# Reading a nanobody interface, substitution by substitution

One leucine sits next to last in the target chain, on a strand where it offers a partner both an oily side chain and a backbone to hydrogen-bond with. The target is a putative Se/S carrier protein-like domain-containing protein from the Terrabacteria group, possibly just one domain of it. Our binder is a nanobody.

Target: MREKTLQCILSFHNTVDALQMEKLGKEKDLSGRLIPLPSVISAGCGLAWSTALENKESTLAACKEAGLEPSAVHEILF

Starting binder: QVQLQESGGGLVQPGGSLRLSCAASGFSVRDNDMSWVRQAPGEGREWVSTIAWGGGDTYYADSVEGRFTIARDNVKNTLYLLMDSLKSDDTAVYYCARVQAGDGMFLILYWGQGTQVTVSS

Predicted complex (target, then binder):
Amino acid sequence: MREKTLQCILSFHNTVDALQMEKLGKEKDLSGRLIPLPSVISAGCGLAWSTALENKESTLAACKEAGLEPSAVHEILF
Amino acid sequence: QVQLQESGGGLVQPGGSLRLSCAASGFSVRDNDMSWVRQAPGEGREWVSTIAWGGGDTYYADSVEGRFTIARDNVKNTLYLLMDSLKSDDTAVYYCARVQAGDGMFLILYWGQGTQVTVSS
Repeated sequence: MREKTLQCILSFHNTVDALQMEKLGKEKDLSGRLIPLPSVISAGCGLAWSTALENKESTLAACKEAGLEPSAVHEILF
Repeated sequence: QVQLQESGGGLVQPGGSLRLSCAASGFSVRDNDMSWVRQAPGEGREWVSTIAWGGGDTYYADSVEGRFTIARDNVKNTLYLLMDSLKSDDTAVYYCARVQAGDGMFLILYWGQGTQVTVSS
């Protein structure tokens, strides 16, 4: 197991919010992508947004401006 | 009430050795996956090593394998990182972390405070 990177993972209450996150990412040219919810996260819908940890603050700021509220913010080594 | 406190960092010459300690409270290091992660100046955090709960299988990043050893003392509830043959590239703040492993991923449950290691010629 080499070169794991630390990712910021946003989970969501429902699939609609997760898809809105993807739309927001495209509209604002945010670094990141929608992924299947990592199995180590026990709550949330089946989709999550993944970005490098360095982008955590800018990503959350964009969500706040758009009125999009993740259910939780996680940090995972992939 | 979970706490992780790292210590043992310092200034060493290349080729030197250090032992980092991470004293844990609020949970048992025996029953949890534990990791070391480091952050060099101006860089993101880089995984270093993990020790799994139970049988205690150990895993290392390629950059440190053969030079670093992760260990724990279940009586003292303490995680260690034994660092040998240190290089300038090992200069970083070292964090211990309580993690949850699954399918090649480590979910960070709790970060320690960090201890500075500086390797200077």

That leucine is the target's L77. The binder's third variable loop, CDR3, runs alongside it, and framework residues reach toward the start of the target chain. Numbering is sequential along each chain, not by an antibody scheme.

Every substitution is in the binder, and each variant is compared with the parent, the best design so far. All structures and binding effects here are computed, not measured, and may be mistaken.

## 1. Position 106

Problem: Is the variant with F to L at position 106 predicted to be the better binder?

Solution: No, it is predicted comparable, and the parent stays. This CDR3 phenylalanine rests against the target's K4 and L77. Leucine loses the K4 contact but keeps both the packing and the backbone hydrogen bond with L77, which may be enough.

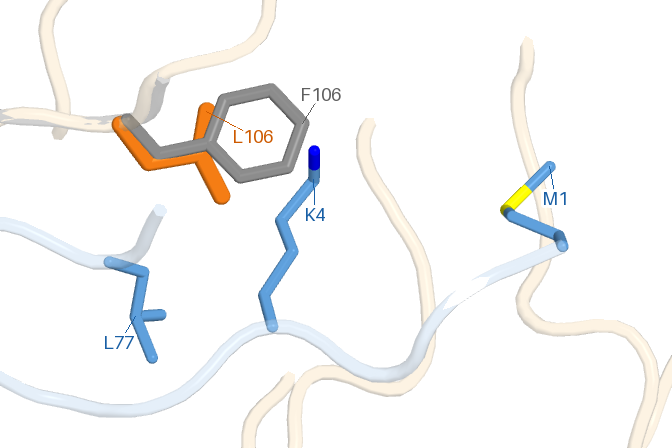
F to L at position 106, with the old side chain gray, the new one orange, and target M1, K4 and L77 blue. The close-ups each come from a single predicted structure, whose polar contacts are dashed; the text counts only contacts that most of the models share.

## 2. Position 108

Problem: Tell me whether I to V at position 108 leaves predicted binding better or worse than the parent's.

Solution: Better, and this variant becomes the parent. Valine gives up isoleucine's packing against target L6 and E75, while still touching L77 and pairing its backbone with E75. In the framework, binder V37 now meets L77, and binder W47 gains a backbone hydrogen bond with target K4. Perhaps the smaller CDR3 side chain lets the framework settle closer.

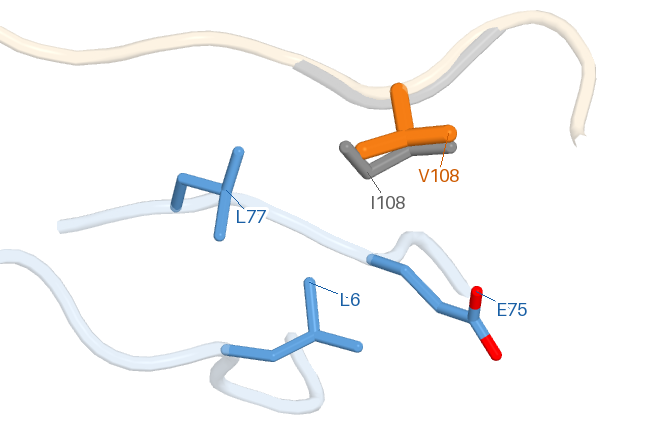
I to V at position 108, with target L6, E75 and L77.

## 3. Position 103

Problem: Weaker or stronger: the binder with D to E at position 103?

Solution: Far weaker, by prediction. The CDR3 aspartate only grazes target S39, yet glutamate, with the same charge and one more carbon, yields no reliable bound structure. So slight a contact does not explain the loss.

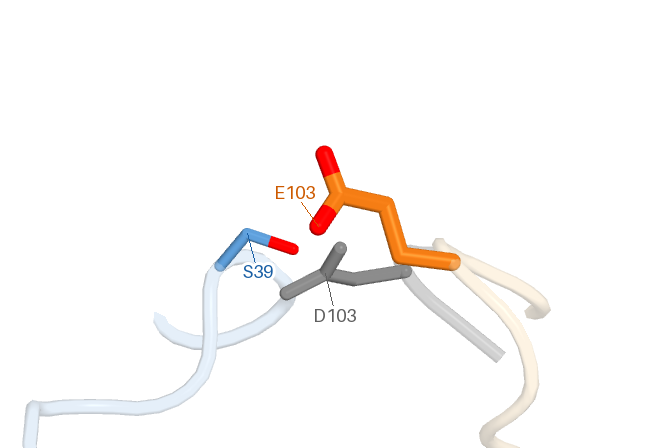
D to E at position 103, with target S39.

## 4. Positions 106 and 107

Problem: F to D at position 106 with L to T at position 107: good idea or bad idea for binding?

Solution: Bad idea; predicted binding drops sharply. In the parent, F106 lies against target K4 and L77, and its CDR3 neighbour L107 against target V40 and I76. The variant cannot be placed with confidence. Polar side chains probably suit this largely oily surface poorly, though we cannot divide the blame.

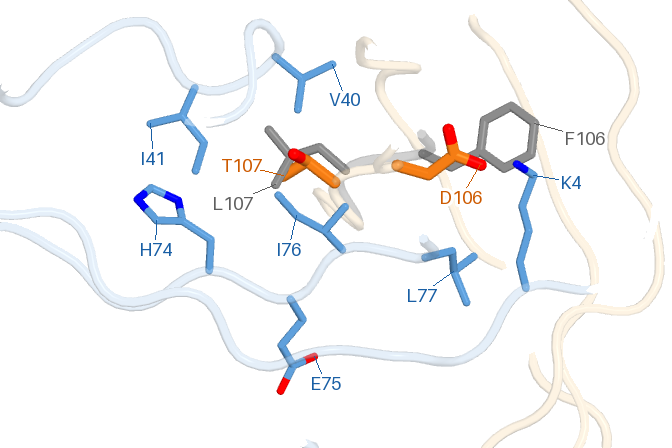
F to D at position 106 and L to T at position 107, overlaid on the parent's pose, with target K4, V40, I76 and L77.

## 5. Positions 104 and 108

Problem: Is a variant with G to D at position 104 and V to A at position 108 predicted to bind better?

Solution: No, it is predicted far worse, with no dependable pose. The parent's G104, in CDR3, hydrogen-bonds through its backbone to target K4, and V108 touches target L77. Aspartate may strain the loop, alanine may be too short to reach L77, or both.

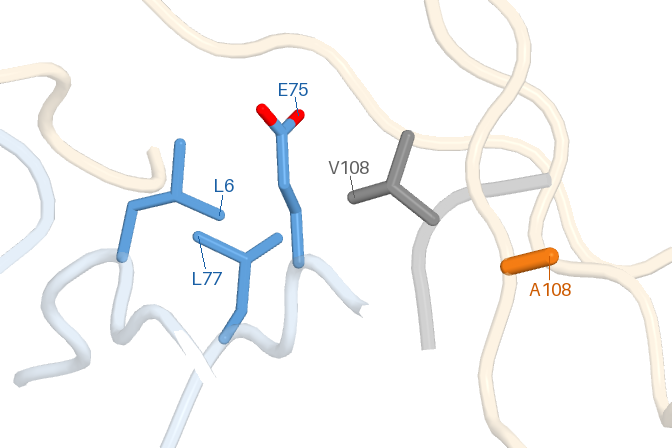
V to A at position 108, overlaid on the parent's pose, with target L6, E75 and L77.

## 6. Position 108

Problem: Does V to Y at position 108 leave the binder better or worse off than the parent?

Solution: Much worse in predicted binding, and its placement becomes uncertain. Valine fits against target L77 while its backbone pairs with E75. A bulky ring plausibly forces those backbones apart.

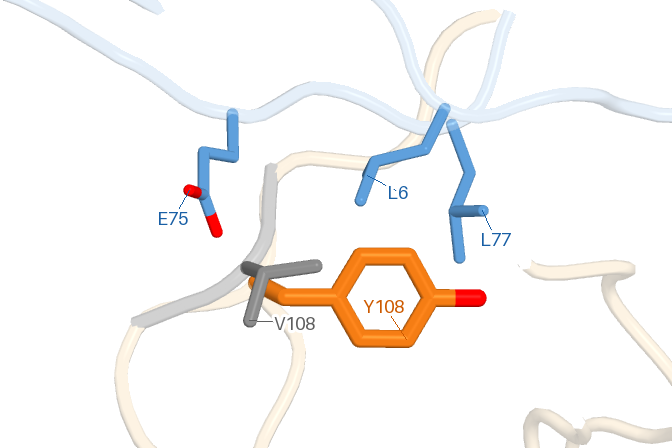
V to Y at position 108, overlaid on the parent's pose, with target L6, E75 and L77.

## 7. Position 104

Problem: Weaker or stronger: the binder with G to T at position 104?

Solution: Much weaker, as modelled, and no clear complex emerges. Glycine can adopt backbone angles that are costly for other residues, and its hydrogen bond to target K4 may depend on that freedom. This would also fit the earlier variant carrying aspartate here.

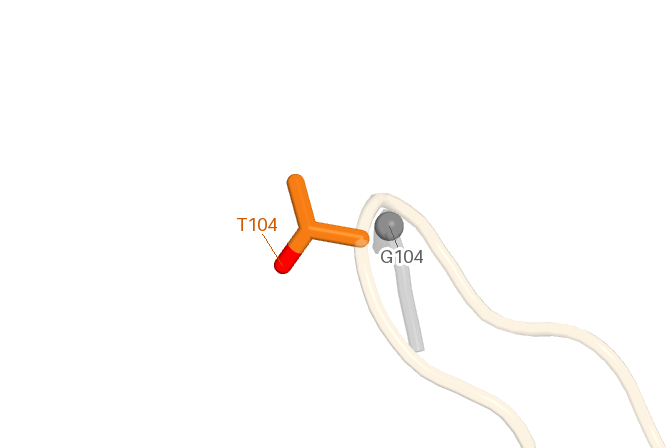
G to T at position 104, with no target residue near enough to be drawn.

## 8. Positions 103 and 107

Problem: Now, D to T at position 103 with L to M at position 107: good idea or bad?

Solution: Bad; computed binding falls steeply. The parent's D103 brushes target S39, while L107 covers target V40 and I76. The variant has no trustworthy pose, and this pair alone cannot tell us which substitution matters.

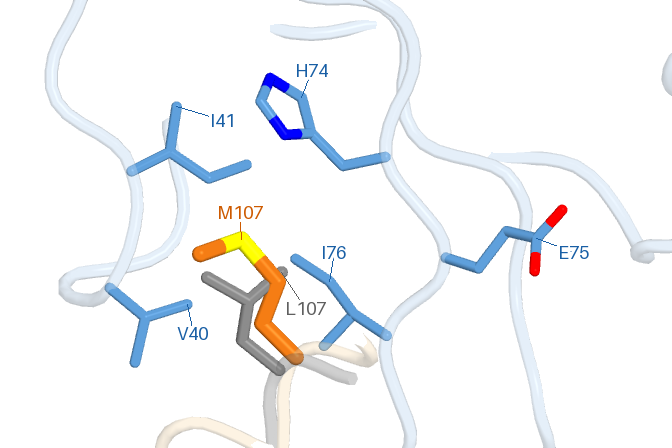
L to M at position 107, with target V40, H74 and I76.

## 9. Positions 100 and 106

Problem: Do Q to I at position 100 and F to V at position 106 make a better predicted binder?

Solution: No, a far worse one, without a convincing bound arrangement. Q100, in CDR3, scarcely reaches target V40, whereas F106 leans on target K4 and L77. Valine may cover that surface too thinly, but neither substitution is tested alone.

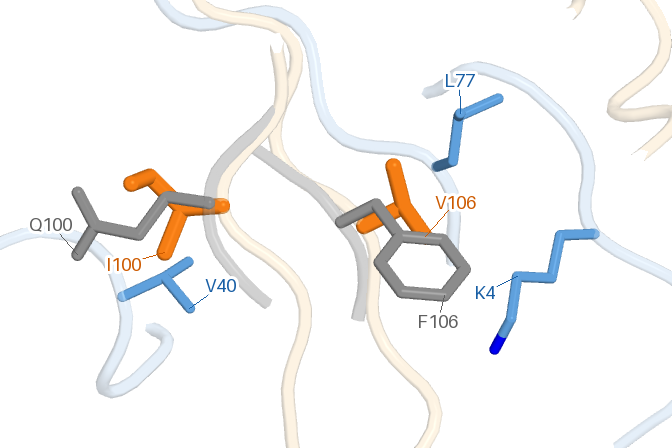
Q to I at position 100 and F to V at position 106, overlaid on the parent's pose, with target K4, V40 and L77.

## 10. Positions 106 and 107

Problem: Tell me whether F to L at position 106 with L to D at position 107 leaves binding better or worse.

Solution: Far worse in the prediction, with the pose unresolved. Leucine at 106 is tolerated in the starting design, so suspicion falls on aspartate. It would put a charge against the target's hydrophobic V40 and I76, where the parent has L107.

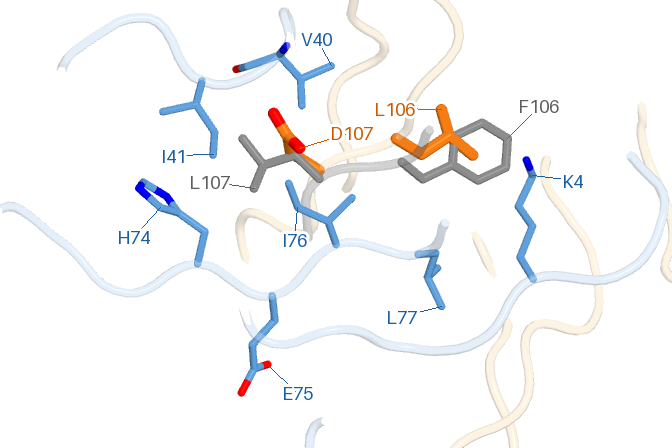
F to L at position 106 and L to D at position 107, overlaid on the parent's pose, with target K4, V40, I76 and L77.

## 11. Positions 106 and 107

Problem: Weaker or stronger: F to R at position 106 together with L to I at position 107?

Solution: Predicted much weaker, with no reliable contacts to inspect. Arginine would bring positive charge near target K4, and isoleucine would reshape the packing against target V40 and I76. Either could be responsible.

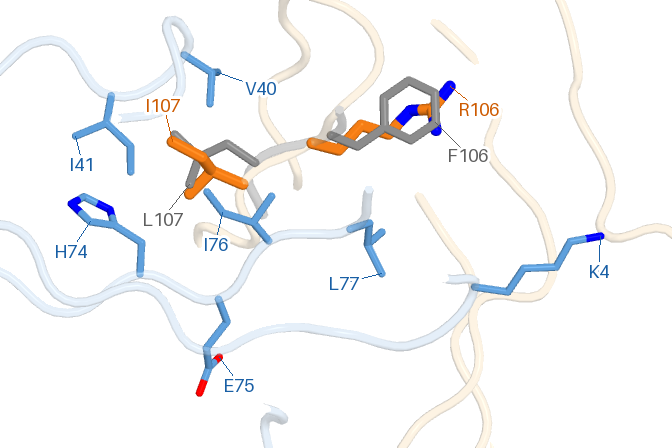
F to R at position 106 and L to I at position 107, with target K4, V40, I76 and L77.

## 12. Position 107

Problem: And L to I at position 107 by itself: good idea or bad?

Solution: Bad; expected binding drops heavily, and again no pose is secure. This substitution alone could account for the previous result. Isoleucine is as large and oily as leucine but branches nearer the backbone, so shape seems to matter against target V40 and I76.

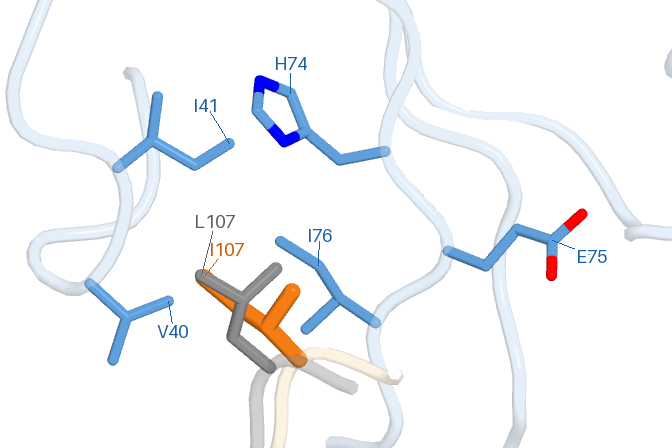
L to I at position 107, with target V40, H74 and I76.

## 13. Position 101

Problem: Is the variant with A to W at position 101 predicted to be the better binder?

Solution: No, it is predicted far worse. This CDR3 alanine makes only glancing contact with target V40, and the tryptophan variant finds no clear seat. The loop may lack room for the ring, though the contacts do not establish that.

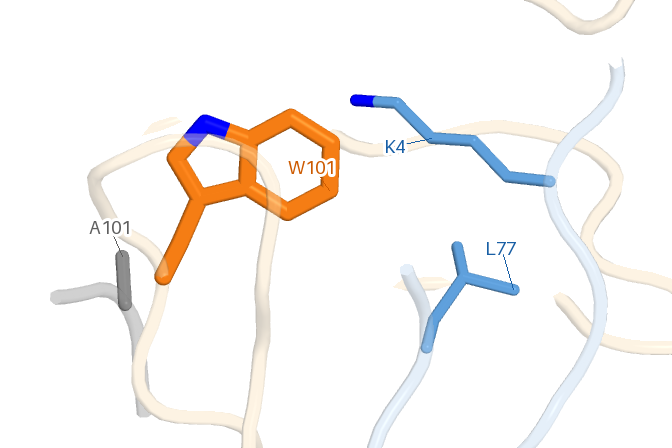
A to W at position 101, with target K4 and L77.

## 14. Position 106

Problem: Does F to Y at position 106 leave predicted binding better or worse?

Solution: Far better, and this variant becomes the parent. Like phenylalanine, tyrosine lies against target K4 and L77 and pairs its backbone with L77. The unchanged contacts do not explain the gain. Possibly the hydroxyl suits the polar surroundings of the lysine while the ring preserves the packing.

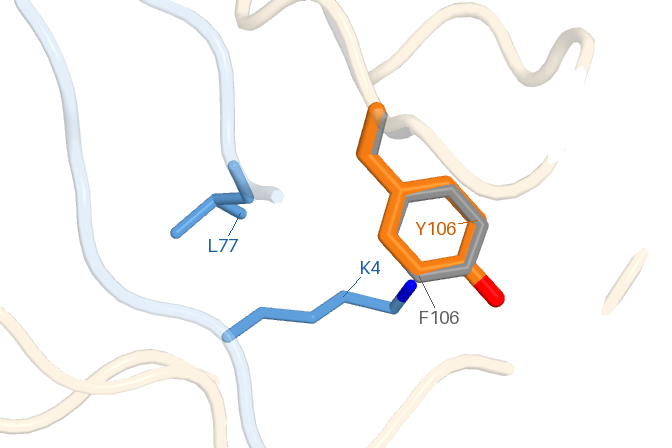
F to Y at position 106, with target K4 and L77.

## 15. Position 107

Problem: Weaker or stronger: the binder with L to M at position 107?

Solution: Neither; predicted binding is about equal, so leucine stays. In this parent, L107 touches target V40, H74 and I76, and flexible methionine does the same. Elsewhere, binder S63 gains a hydrogen bond to target E3, and binder D62 loses contact with target R2. This tolerance points toward threonine at 103 as the trouble in variant 8, although the parent differs.

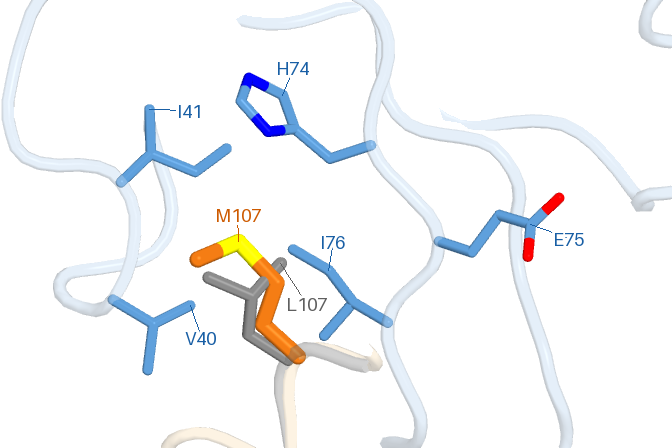
L to M at position 107, with target V40, H74 and I76.

## 16. Position 105

Problem: How about M to F at position 105: good idea or bad?

Solution: Bad; modelled binding falls a long way. The CDR3 methionine nestles among target P38, I76 and F78, whereas the phenylalanine variant has no credible pose. A rigid ring probably cannot follow the contours that a flexible chain can.

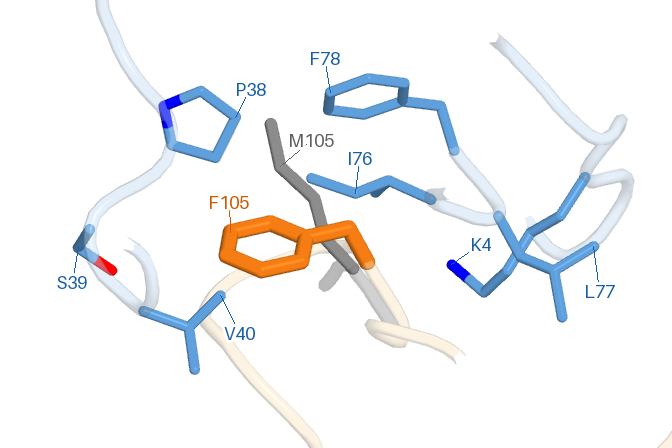
M to F at position 105, with target P38, I76 and F78.

## 17. Position 102

Problem: Is G to P at position 102 predicted to give the better binder?

Solution: No, it is predicted much worse, and the complex is poorly defined. This CDR3 glycine only skims target S39 and V40, so lost packing is an unlikely cause. Proline restricts the backbone and may prevent the loop from taking its bound shape.

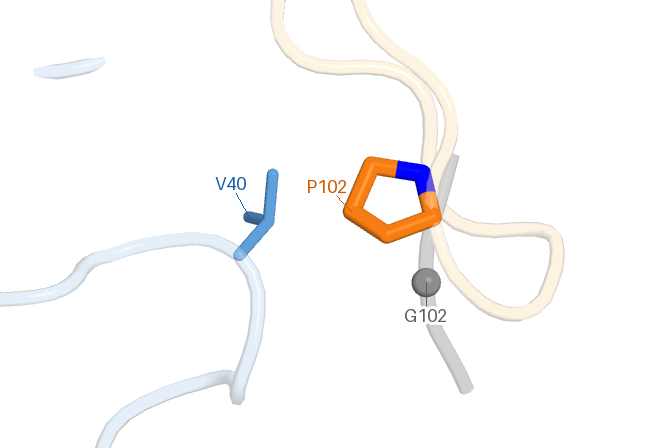
G to P at position 102, with target V40.

## 18. Positions 28 and 100

Problem: Tell me whether S to T at position 28 with Q to R at position 100 leaves predicted binding better or worse.

Solution: Better, and both are carried forward. Position 28, in CDR1, has no lasting target contact with either residue. At 100, glutamine's faint touch on target V40 gives way to a hydrogen bond from arginine to the V40 backbone. Arginine's longer reach is a plausible explanation, but no variant isolates it.

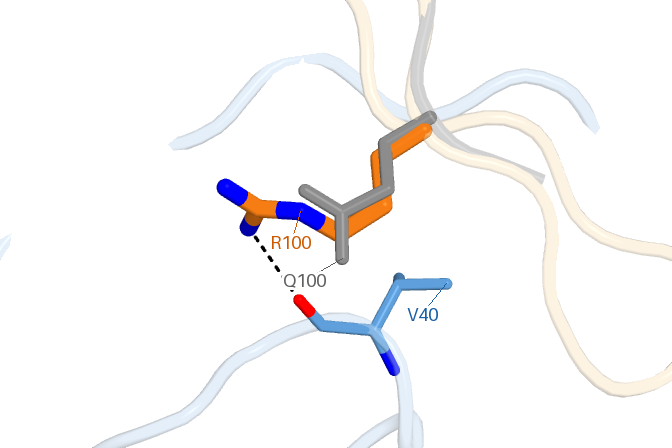
Q to R at position 100, with target V40.

## What this target wants

The best design overall carries S to T at position 28, Q to R at position 100, F to Y at position 106 and I to V at position 108. It is predicted to bind far better than the start, with moderate confidence in the modelled interface.

Final binder: QVQLQESGGGLVQPGGSLRLSCAASGFTVRDNDMSWVRQAPGEGREWVSTIAWGGGDTYYADSVEGRFTIARDNVKNTLYLLMDSLKSDDTAVYYCARVRAGDGMYLVLYWGQGTQVTVSS

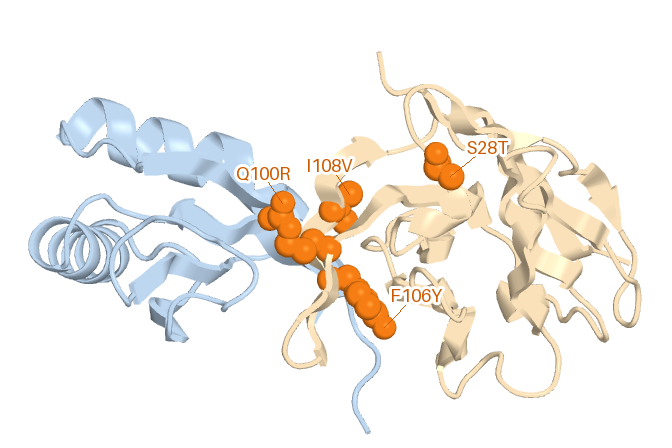
The whole final complex, with the target pale blue, the binder pale orange, and side chains that differ from the start as orange spheres.

The predictions favor a CDR3 that pairs its backbone with the target's last strand, binder 106 with L77 and binder 108 with E75. Along that stretch they favor flexible methionine at 105, tyrosine at 106, leucine or methionine at 107, and compact valine at 108.

Just before it, they favor keeping A101, G102 and G104, probably for the loop's shape, along with D103, which hydrogen-bonds to target S39 in the final model. Arginine at 100 is favored, at least together with threonine at 28. The framework supports the loop: binder V37 and W47 meet target L77, while binder R45 and W111 meet target L6.

What should you avoid? The predictions go against bulky rings at 101, 105 and 108, proline at 102, glutamate at 103, threonine at 104 and isoleucine at 107. Charges at 106 or 107 also fare badly, though they appear only in paired substitutions. In these models, matching the target's oily surface takes a fitting shape as well as a hydrophobic side chain.